Scientist: How does a small binder grip a β-sheet that mixes greasy side chains with charged ones and offers backbone hydrogen bonds along its edge? That is the problem posed by a YlxP-like protein from Natranaerobiales.

The target sequence is: MEVGILEIDISIGGIRSLKEKRKILKSTITRLKNKFNLSVAEVGYHDKWQRATLGVAAVSTDKRYLDKILQKSIDMLEKEGHFELIDYQMYFW

The starting minibinder is: SDLDELKRLLLAAFESKLPDEDALAAAIELFLRLRRRAEEAGSSGVTVKRKSRKSGSGSSPPPLSPEYLRGLFEALLKAYAAYLEDERRKALLQ

Predicted structure:
Amino acid sequence: MEVGILEIDISIGGIRSLKEKRKILKSTITRLKNKFNLSVAEVGYHDKWQRATLGVAAVSTDKRYLDKILQKSIDMLEKEGHFELIDYQMYFW
Amino acid sequence: SDLDELKRLLLAAFESKLPDEDALAAAIELFLRLRRRAEEAGSSGVTVKRKSRKSGSGSSPPPLSPEYLRGLFEALLKAYAAYLEDERRKALLQ
Repeated sequence: MEVGILEIDISIGGIRSLKEKRKILKSTITRLKNKFNLSVAEVGYHDKWQRATLGVAAVSTDKRYLDKILQKSIDMLEKEGHFELIDYQMYFW
Repeated sequence: SDLDELKRLLLAAFESKLPDEDALAAAIELFLRLRRRAEEAGSSGVTVKRKSRKSGSGSSPPPLSPEYLRGLFEALLKAYAAYLEDERRKALLQ
């Protein structure tokens, strides 16, 4: 069993409330889960409109697959017009 | 190993819908050890990929608060549950 963890710190543009932030994050999290079969949670900056830290987890017997899907998740987030990626760290066990 | 013990705690949490606070704390502490070892890539053979930080680096990095770690652990627990379900499905097909 291999474990992949991704911690992503993002800036979110074009919003004016926590309600708008939650809508955008919920949509993004759902797309990540559906496209890549990942587990995703908001883990930081819950009370800030324009920041979030996302925690991503995946478990598989295939470490190469884990690397691929976590990298594709980053690429998807970088292509979203609402987000700027500030920082991320990716771990494999 | 730490990974084997984490798997045991995750399995126990999966079988119990509401793990007690002590079991959760133990799983979080083990997760922290594994996370710290992952950052020491040479010592565990683990690959760590990072992107450079920007203007936000002038503020303290977010602390590893209990809420932050609980969120990461919950994500891991769900990923492990999905892995177990996938393995069960494969066994039925074979």

Colleague: The structures and binding outcomes here are all computational estimates, and none has been measured. Each variant is compared with the reference, the best design so far, beginning with this one. Mutations are always in the binder.

Scientist: How does L3->Q + L6->V + E87->K stack up against the reference?

Colleague: Far behind in predicted binding, with no reliable pose. In the reference, binder L6 rests on target W93, while L3 and E87 only graze the target. Shortening L6 might loosen that packing, but the mutations aren't separated.

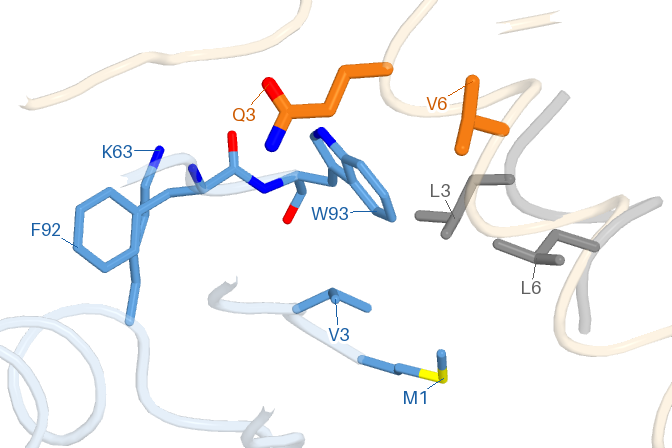
L3->Q + L6->V overlaid on the reference pose near target M1, V3 and W93, with old side chains gray, new ones orange and target residues blue. Each close-up shows one of several predicted models, with close polar atoms joined by dashes; some don't hold up in repeat predictions, and the text doesn't count them.

Scientist: Is A75->N + Y80->V + Y83->N likely to harm binding?

Colleague: Yes, severely, by prediction, and no convincing complex forms. In the reference's third helix, both tyrosines contact target M1, and Y83 also covers target V59, S60 and T61. Smaller side chains may give up that surface, though the asparagine at 75 could contribute too.

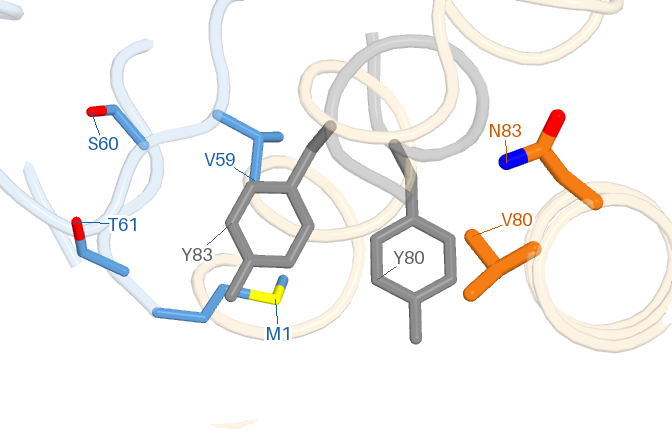
Y83->N + Y80->V overlaid on the reference pose beside target M1, V59, S60 and T61.

Scientist: Is L3->K + P61->F a stronger binder?

Colleague: Yes, it's predicted to be stronger, and becomes the reference. Loop residue P61 has no lasting contact, whereas phenylalanine lies across target E7 to D9, T53 and D87 to Q89. Binder K3 reaches target W93, and binder T47 gains a backbone hydrogen bond with target F92. The ring's broad footprint is a plausible cause, but either mutation may help.

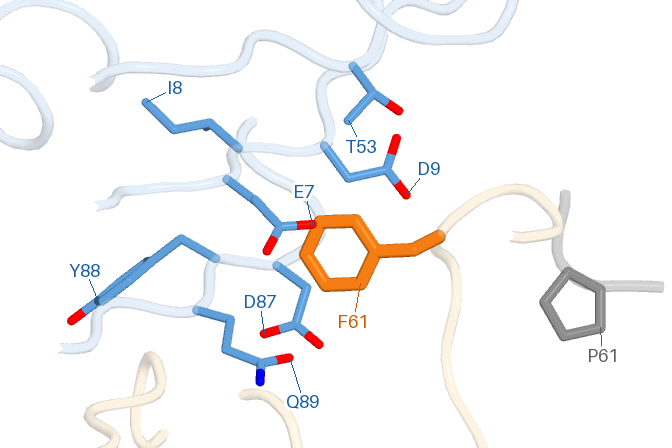
P61->F among target E7 to D9, T53 and D87 to Q89, with the old binder overlaid on the new pose.

Scientist: Where does K3->Y + Y68->F + K78->E stand against this reference?

Colleague: Far behind, as modelled, without a dependable pose. Binder Y68 normally hydrogen-bonds to target E7 and sits against V43 and T53. Phenylalanine lacks the hydroxyl for that bond, which may matter, although both lysines are replaced as well.

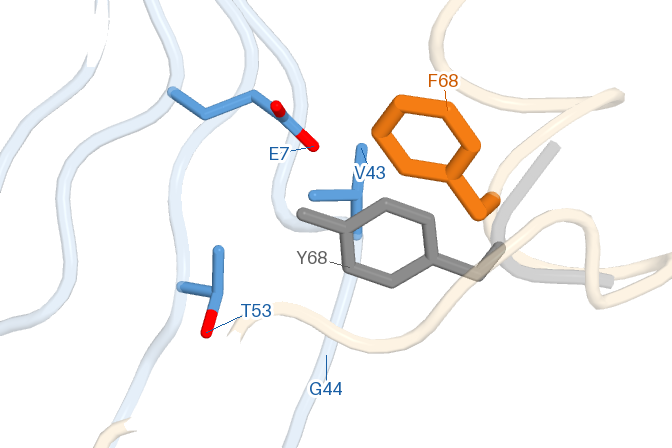
Y68->F beside target E7, V43 and T53.

Scientist: Would K49->D + R50->F hurt binding?

Colleague: No, it's predicted to be neutral, so the reference stays. These binder strand positions lose salt bridges to target D67 and D87, while the new phenylalanine meets target Q89. Nearby backbone pairing with target F92 goes too. The contacts don't explain why this costs so little.

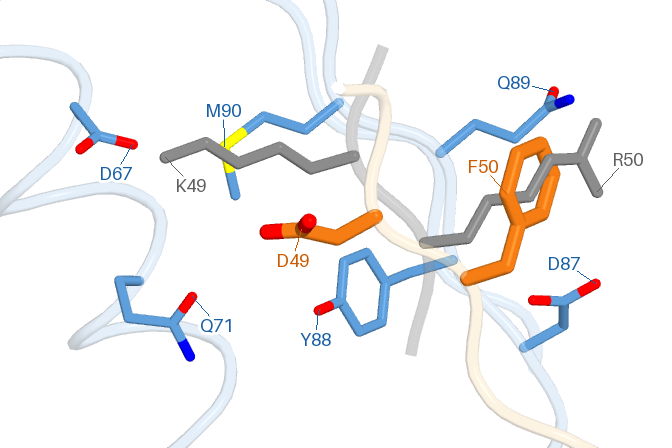
K49->D + R50->F with target D67, D87, Q89 and M90.

Scientist: Does A79->E bind more strongly?

Colleague: No, it's predicted to be far weaker, with no settled placement. Binder A79, on the third helix, tucks its methyl group against target A57 and A58. Since this mutation stands alone, it suggests a snug spot that can't accommodate a longer, charged side chain.

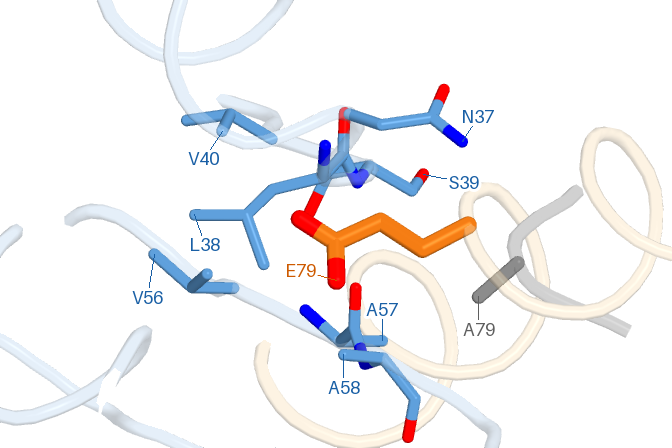
A79->E overlaid on the reference pose near target S39, A57 and A58.

Scientist: How does R35->K + A79->V + E87->Y compare?

Colleague: It falls far behind in the predictions, and its pose is uncertain. Even valine may crowd target A57 and A58. But binder R35 normally forms a salt bridge with target E7 and leans on Y91, and lysine may not reproduce that geometry.

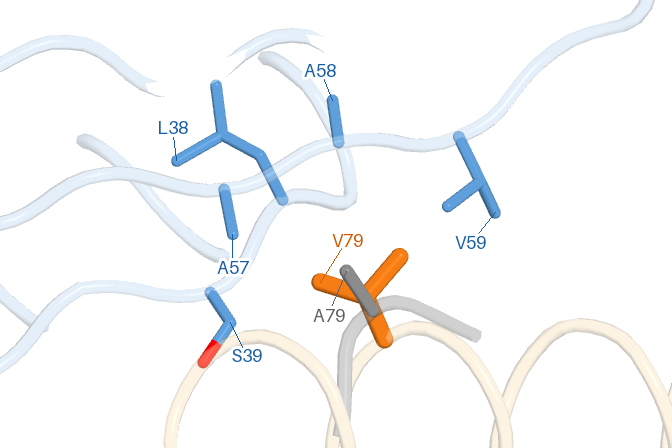
A79->V near target S39, A57, A58 and V59.

Scientist: Is T47->F + Y68->L likely to be harmful?

Colleague: Yes, a large loss is predicted, with no trustworthy pose. Leucine can't supply the tyrosine's hydrogen bond to target E7. A bulky ring at binder 47 might also disturb the backbone pairing with target F92, so the blame remains open.

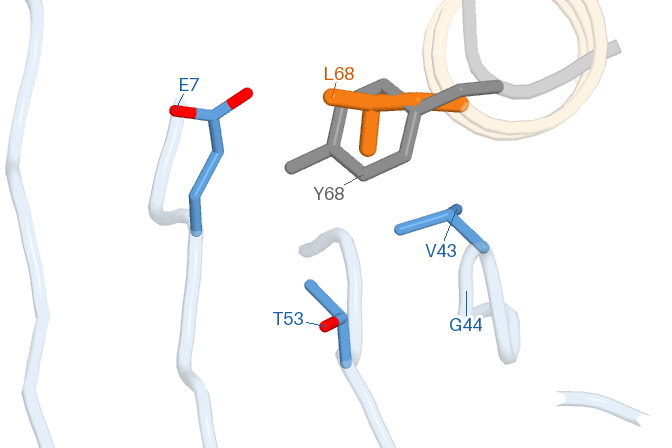
Y68->L beside target E7, V43 and T53.

Scientist: Is K3->S a stronger binder?

Colleague: No, it's computed to be weaker. Both residues touch target W93 from the first helix, so the contacts alone don't explain it. Lysine's longer chain may cover the ring better, or its charge may help.

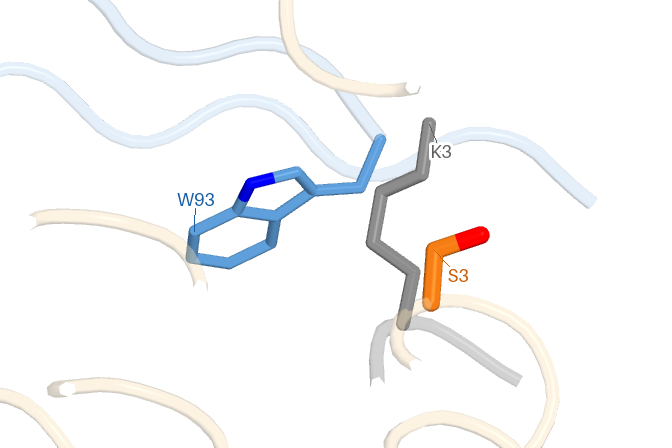
K3->S beside target W93.

Scientist: How does K51->H + A79->K fare against the reference?

Colleague: Far behind in predicted binding, with no clear docking position. In the reference, binder K51 pairs with target E78 and touches Y88, and mostly neutral histidine is a poor salt-bridge partner. Lysine at 79 also fits the suspicion that larger residues crowd that site, whatever their charge.

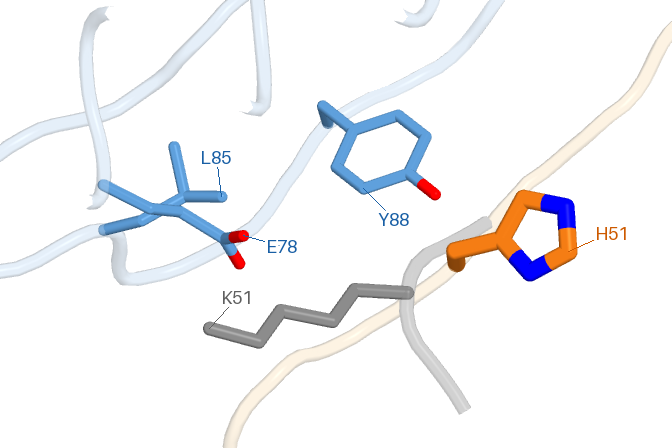
K51->H with target E78, L85 and Y88.

Scientist: Is A38->K likely to harm binding?

Colleague: No, a large benefit is predicted, and it becomes the reference. Binder A38, on the second helix, has no persistent contact in the previous reference. Lysine lies along target Y91 and W93 and hydrogen-bonds to the backbone of F92. Its hydrocarbon stem suits aromatic rings and its amine suits a carbonyl, apparently outweighing the packing lost by binder F31 and L34.

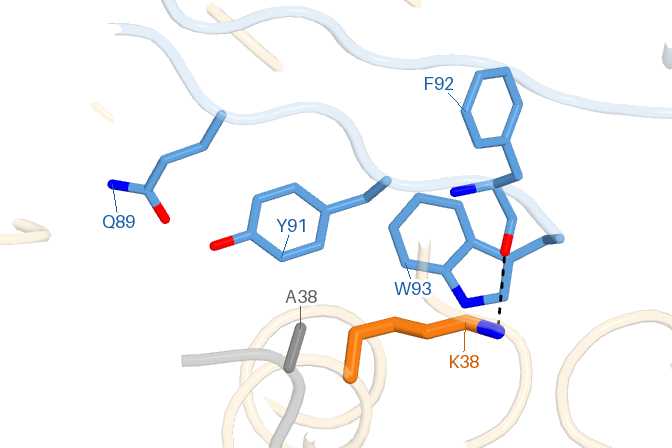
A38->K with target Y91, F92 and W93.

Scientist: Does E39->L + G45->D + S59->E bind more strongly?

Colleague: Yes, by prediction, and all three join the reference. Binder L39 keeps the contact with target Y91 and adds Q89. Where glycine only brushes the target, D45 forms a salt bridge with target K63 and a backbone hydrogen bond with F92. Binder E59 gains a salt bridge to target R51. The strand pairing also shifts, matching binder T47 with target M90 and binder K49 with target Y88. No single mutation can take the credit.

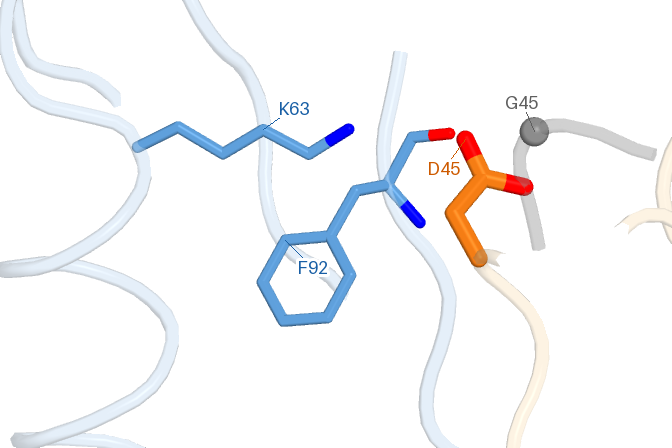
G45->D near target K63 and F92, with the old binder overlaid on the new pose.

Scientist: How does L76->Y stack up?

Colleague: Behind the reference, as computed. Leucine on the third helix nestles against target I5 and A57, while tyrosine contacts V3 instead. Binder L6 loses its packing and D45 its salt bridge. Other contacts appear, but the larger ring seems to unsettle the fit.

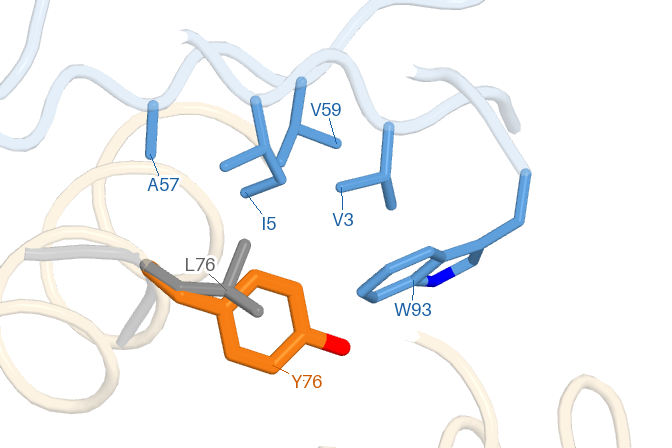
L76->Y among target V3, I5 and A57.

Scientist: Would P62->F + A75->T be harmful?

Colleague: No, it's expected to be neutral, and isn't kept. Binder F62 takes up the patch that F61 uses, and F61 loses target E7 and D9, so the rings probably compete. Binder T75 retains the backbone hydrogen bond to target S39 and adds packing around it, without a net gain for the pair.

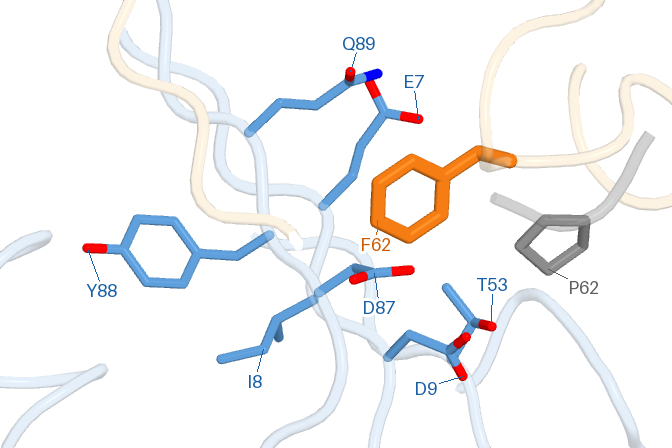
P62->F with target E7 to D9, T53 and D87 to Q89.

Scientist: Is K49->Y + L64->N + A82->R stronger?

Colleague: No, it's predicted to bind about as well, so the reference holds. Binder Y49 keeps the backbone bond with target Y88 and spreads onto I86 and D87. Binder R82 gains a hydrogen bond to target N37, while position 64 stays unengaged. Extra contacts evidently needn't improve a design.

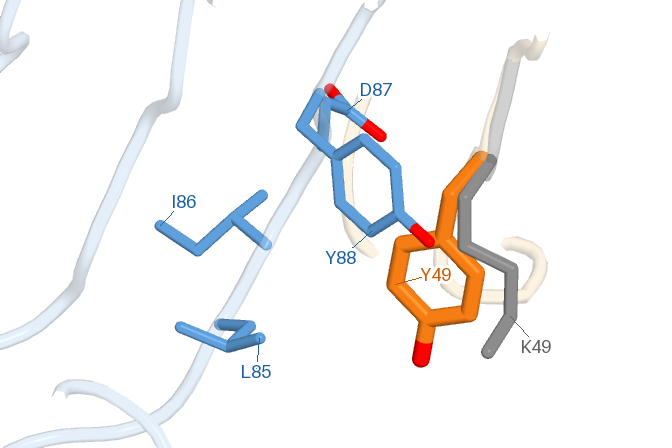
K49->Y beside target L85, I86, D87 and Y88.

Scientist: Where does D22->A stand?

Colleague: Roughly level in predicted binding, and it isn't carried forward. Neither residue at this second-helix position holds a contact with the target, which is consistent with the lack of change.

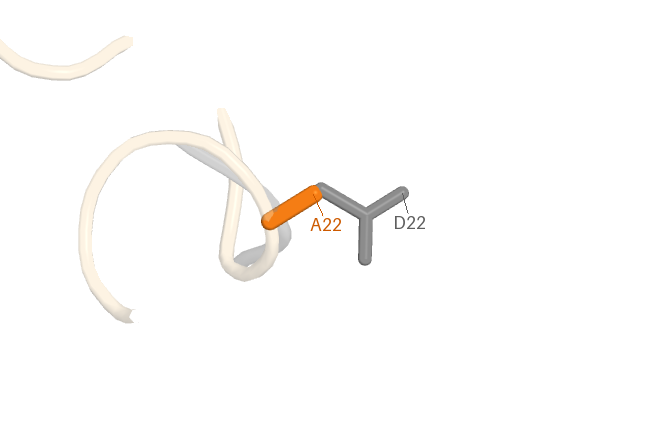
D22->A, with no target residue near enough to draw.

Scientist: Is T47->K + K78->S likely to hurt?

Colleague: Yes, it's predicted to be harmful. Binder K47 adds a salt bridge to target D67, and binder S78 a hydrogen bond to target S39. However, backbone bonds from binder D45 and K51 to target F92 and I86 disappear. Fraying at both ends of the paired strand may outweigh the additions.

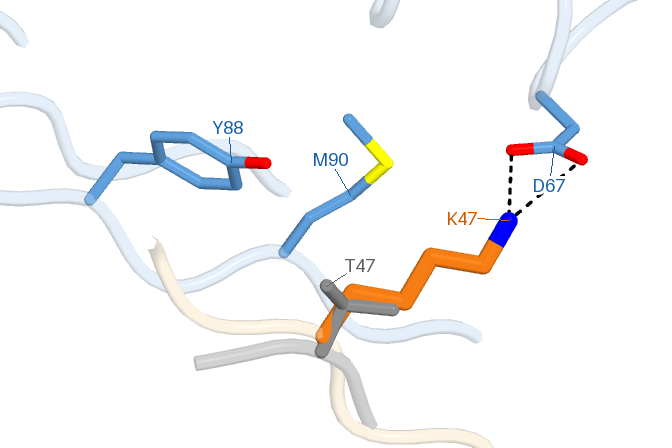
T47->K with target D67, Y88 and M90.

Scientist: Does K3->Q + Y80->N make a stronger binder?

Colleague: No, a far weaker one by prediction, lacking a credible pose. In the current reference, binder K3 forms a salt bridge with target E2 besides touching W93, and binder Y80 rests on target M1. Losing the charge, the ring or both could be responsible.

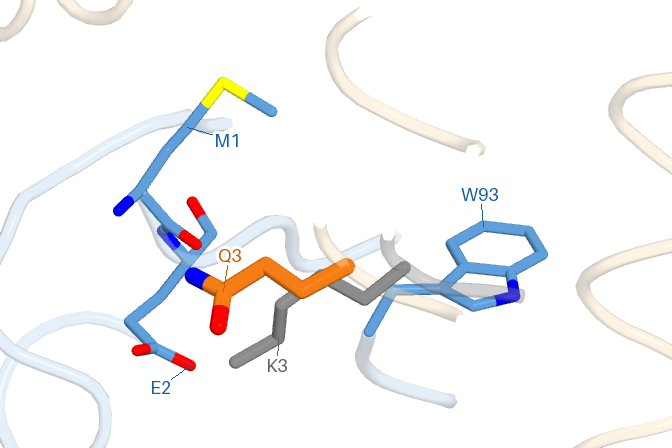
K3->Q overlaid on the reference pose near target M1, E2 and W93.

Scientist: How does T47->K + K49->Y compare with the reference?

Colleague: Roughly level, as modelled, so it isn't adopted. Binder K47 again reaches target D67, binder Y49 covers target L85 through Y88, and both keep their backbone bonds. The earlier setback with K47 therefore seems to depend on the accompanying mutation.

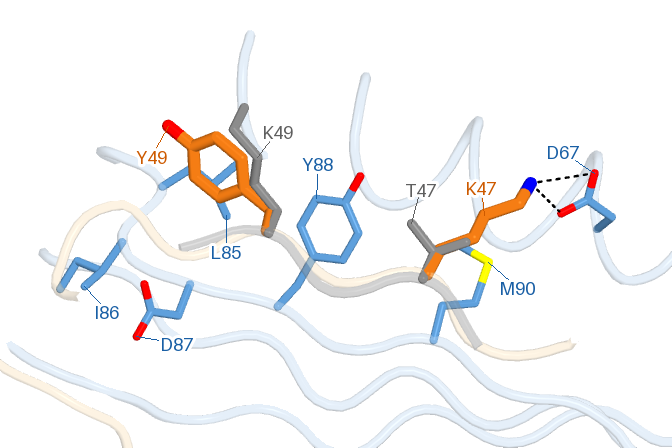
T47->K + K49->Y with target D67, L85 to Y88 and M90.

Scientist: Which design comes out best overall?

Colleague: The one carrying L3->K + A38->K + E39->L + G45->D + S59->E + P61->F. Its predicted binding is far better than the start's, and its interface is modelled with confidence.

Its sequence is: SDKDELKRLLLAAFESKLPDEDALAAAIELFLRLRRRKLEAGSSDVTVKRKSRKSGSGESFPPLSPEYLRGLFEALLKAYAAYLEDERRKALLQ

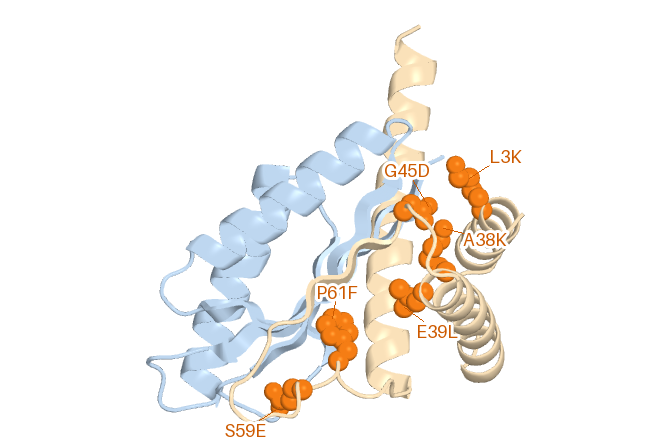
The whole final complex, with the target pale blue, the binder pale orange and side chains that differ from the start as orange spheres.

Scientist: So what does this target want from a binder?

Colleague: The predictions favor lysines at binder 3 and 38 around target W93, each supported by a single mutation. They also favor a strand paired along target I86 to F92. From combined mutations, they support an aromatic ring at binder 61, leucine at 39, and acidic residues at 45 and 59 facing target K63 and R51.

On the binder's third helix, they favor leucine at 76 and a small alanine at 79. Keeping binder R35 and the tyrosines at 68, 80 and 83 looks prudent, though those only change alongside other positions. They argue against bulk or charge at 79, tyrosine at 76, and trading backbone pairing for extra side-chain contacts.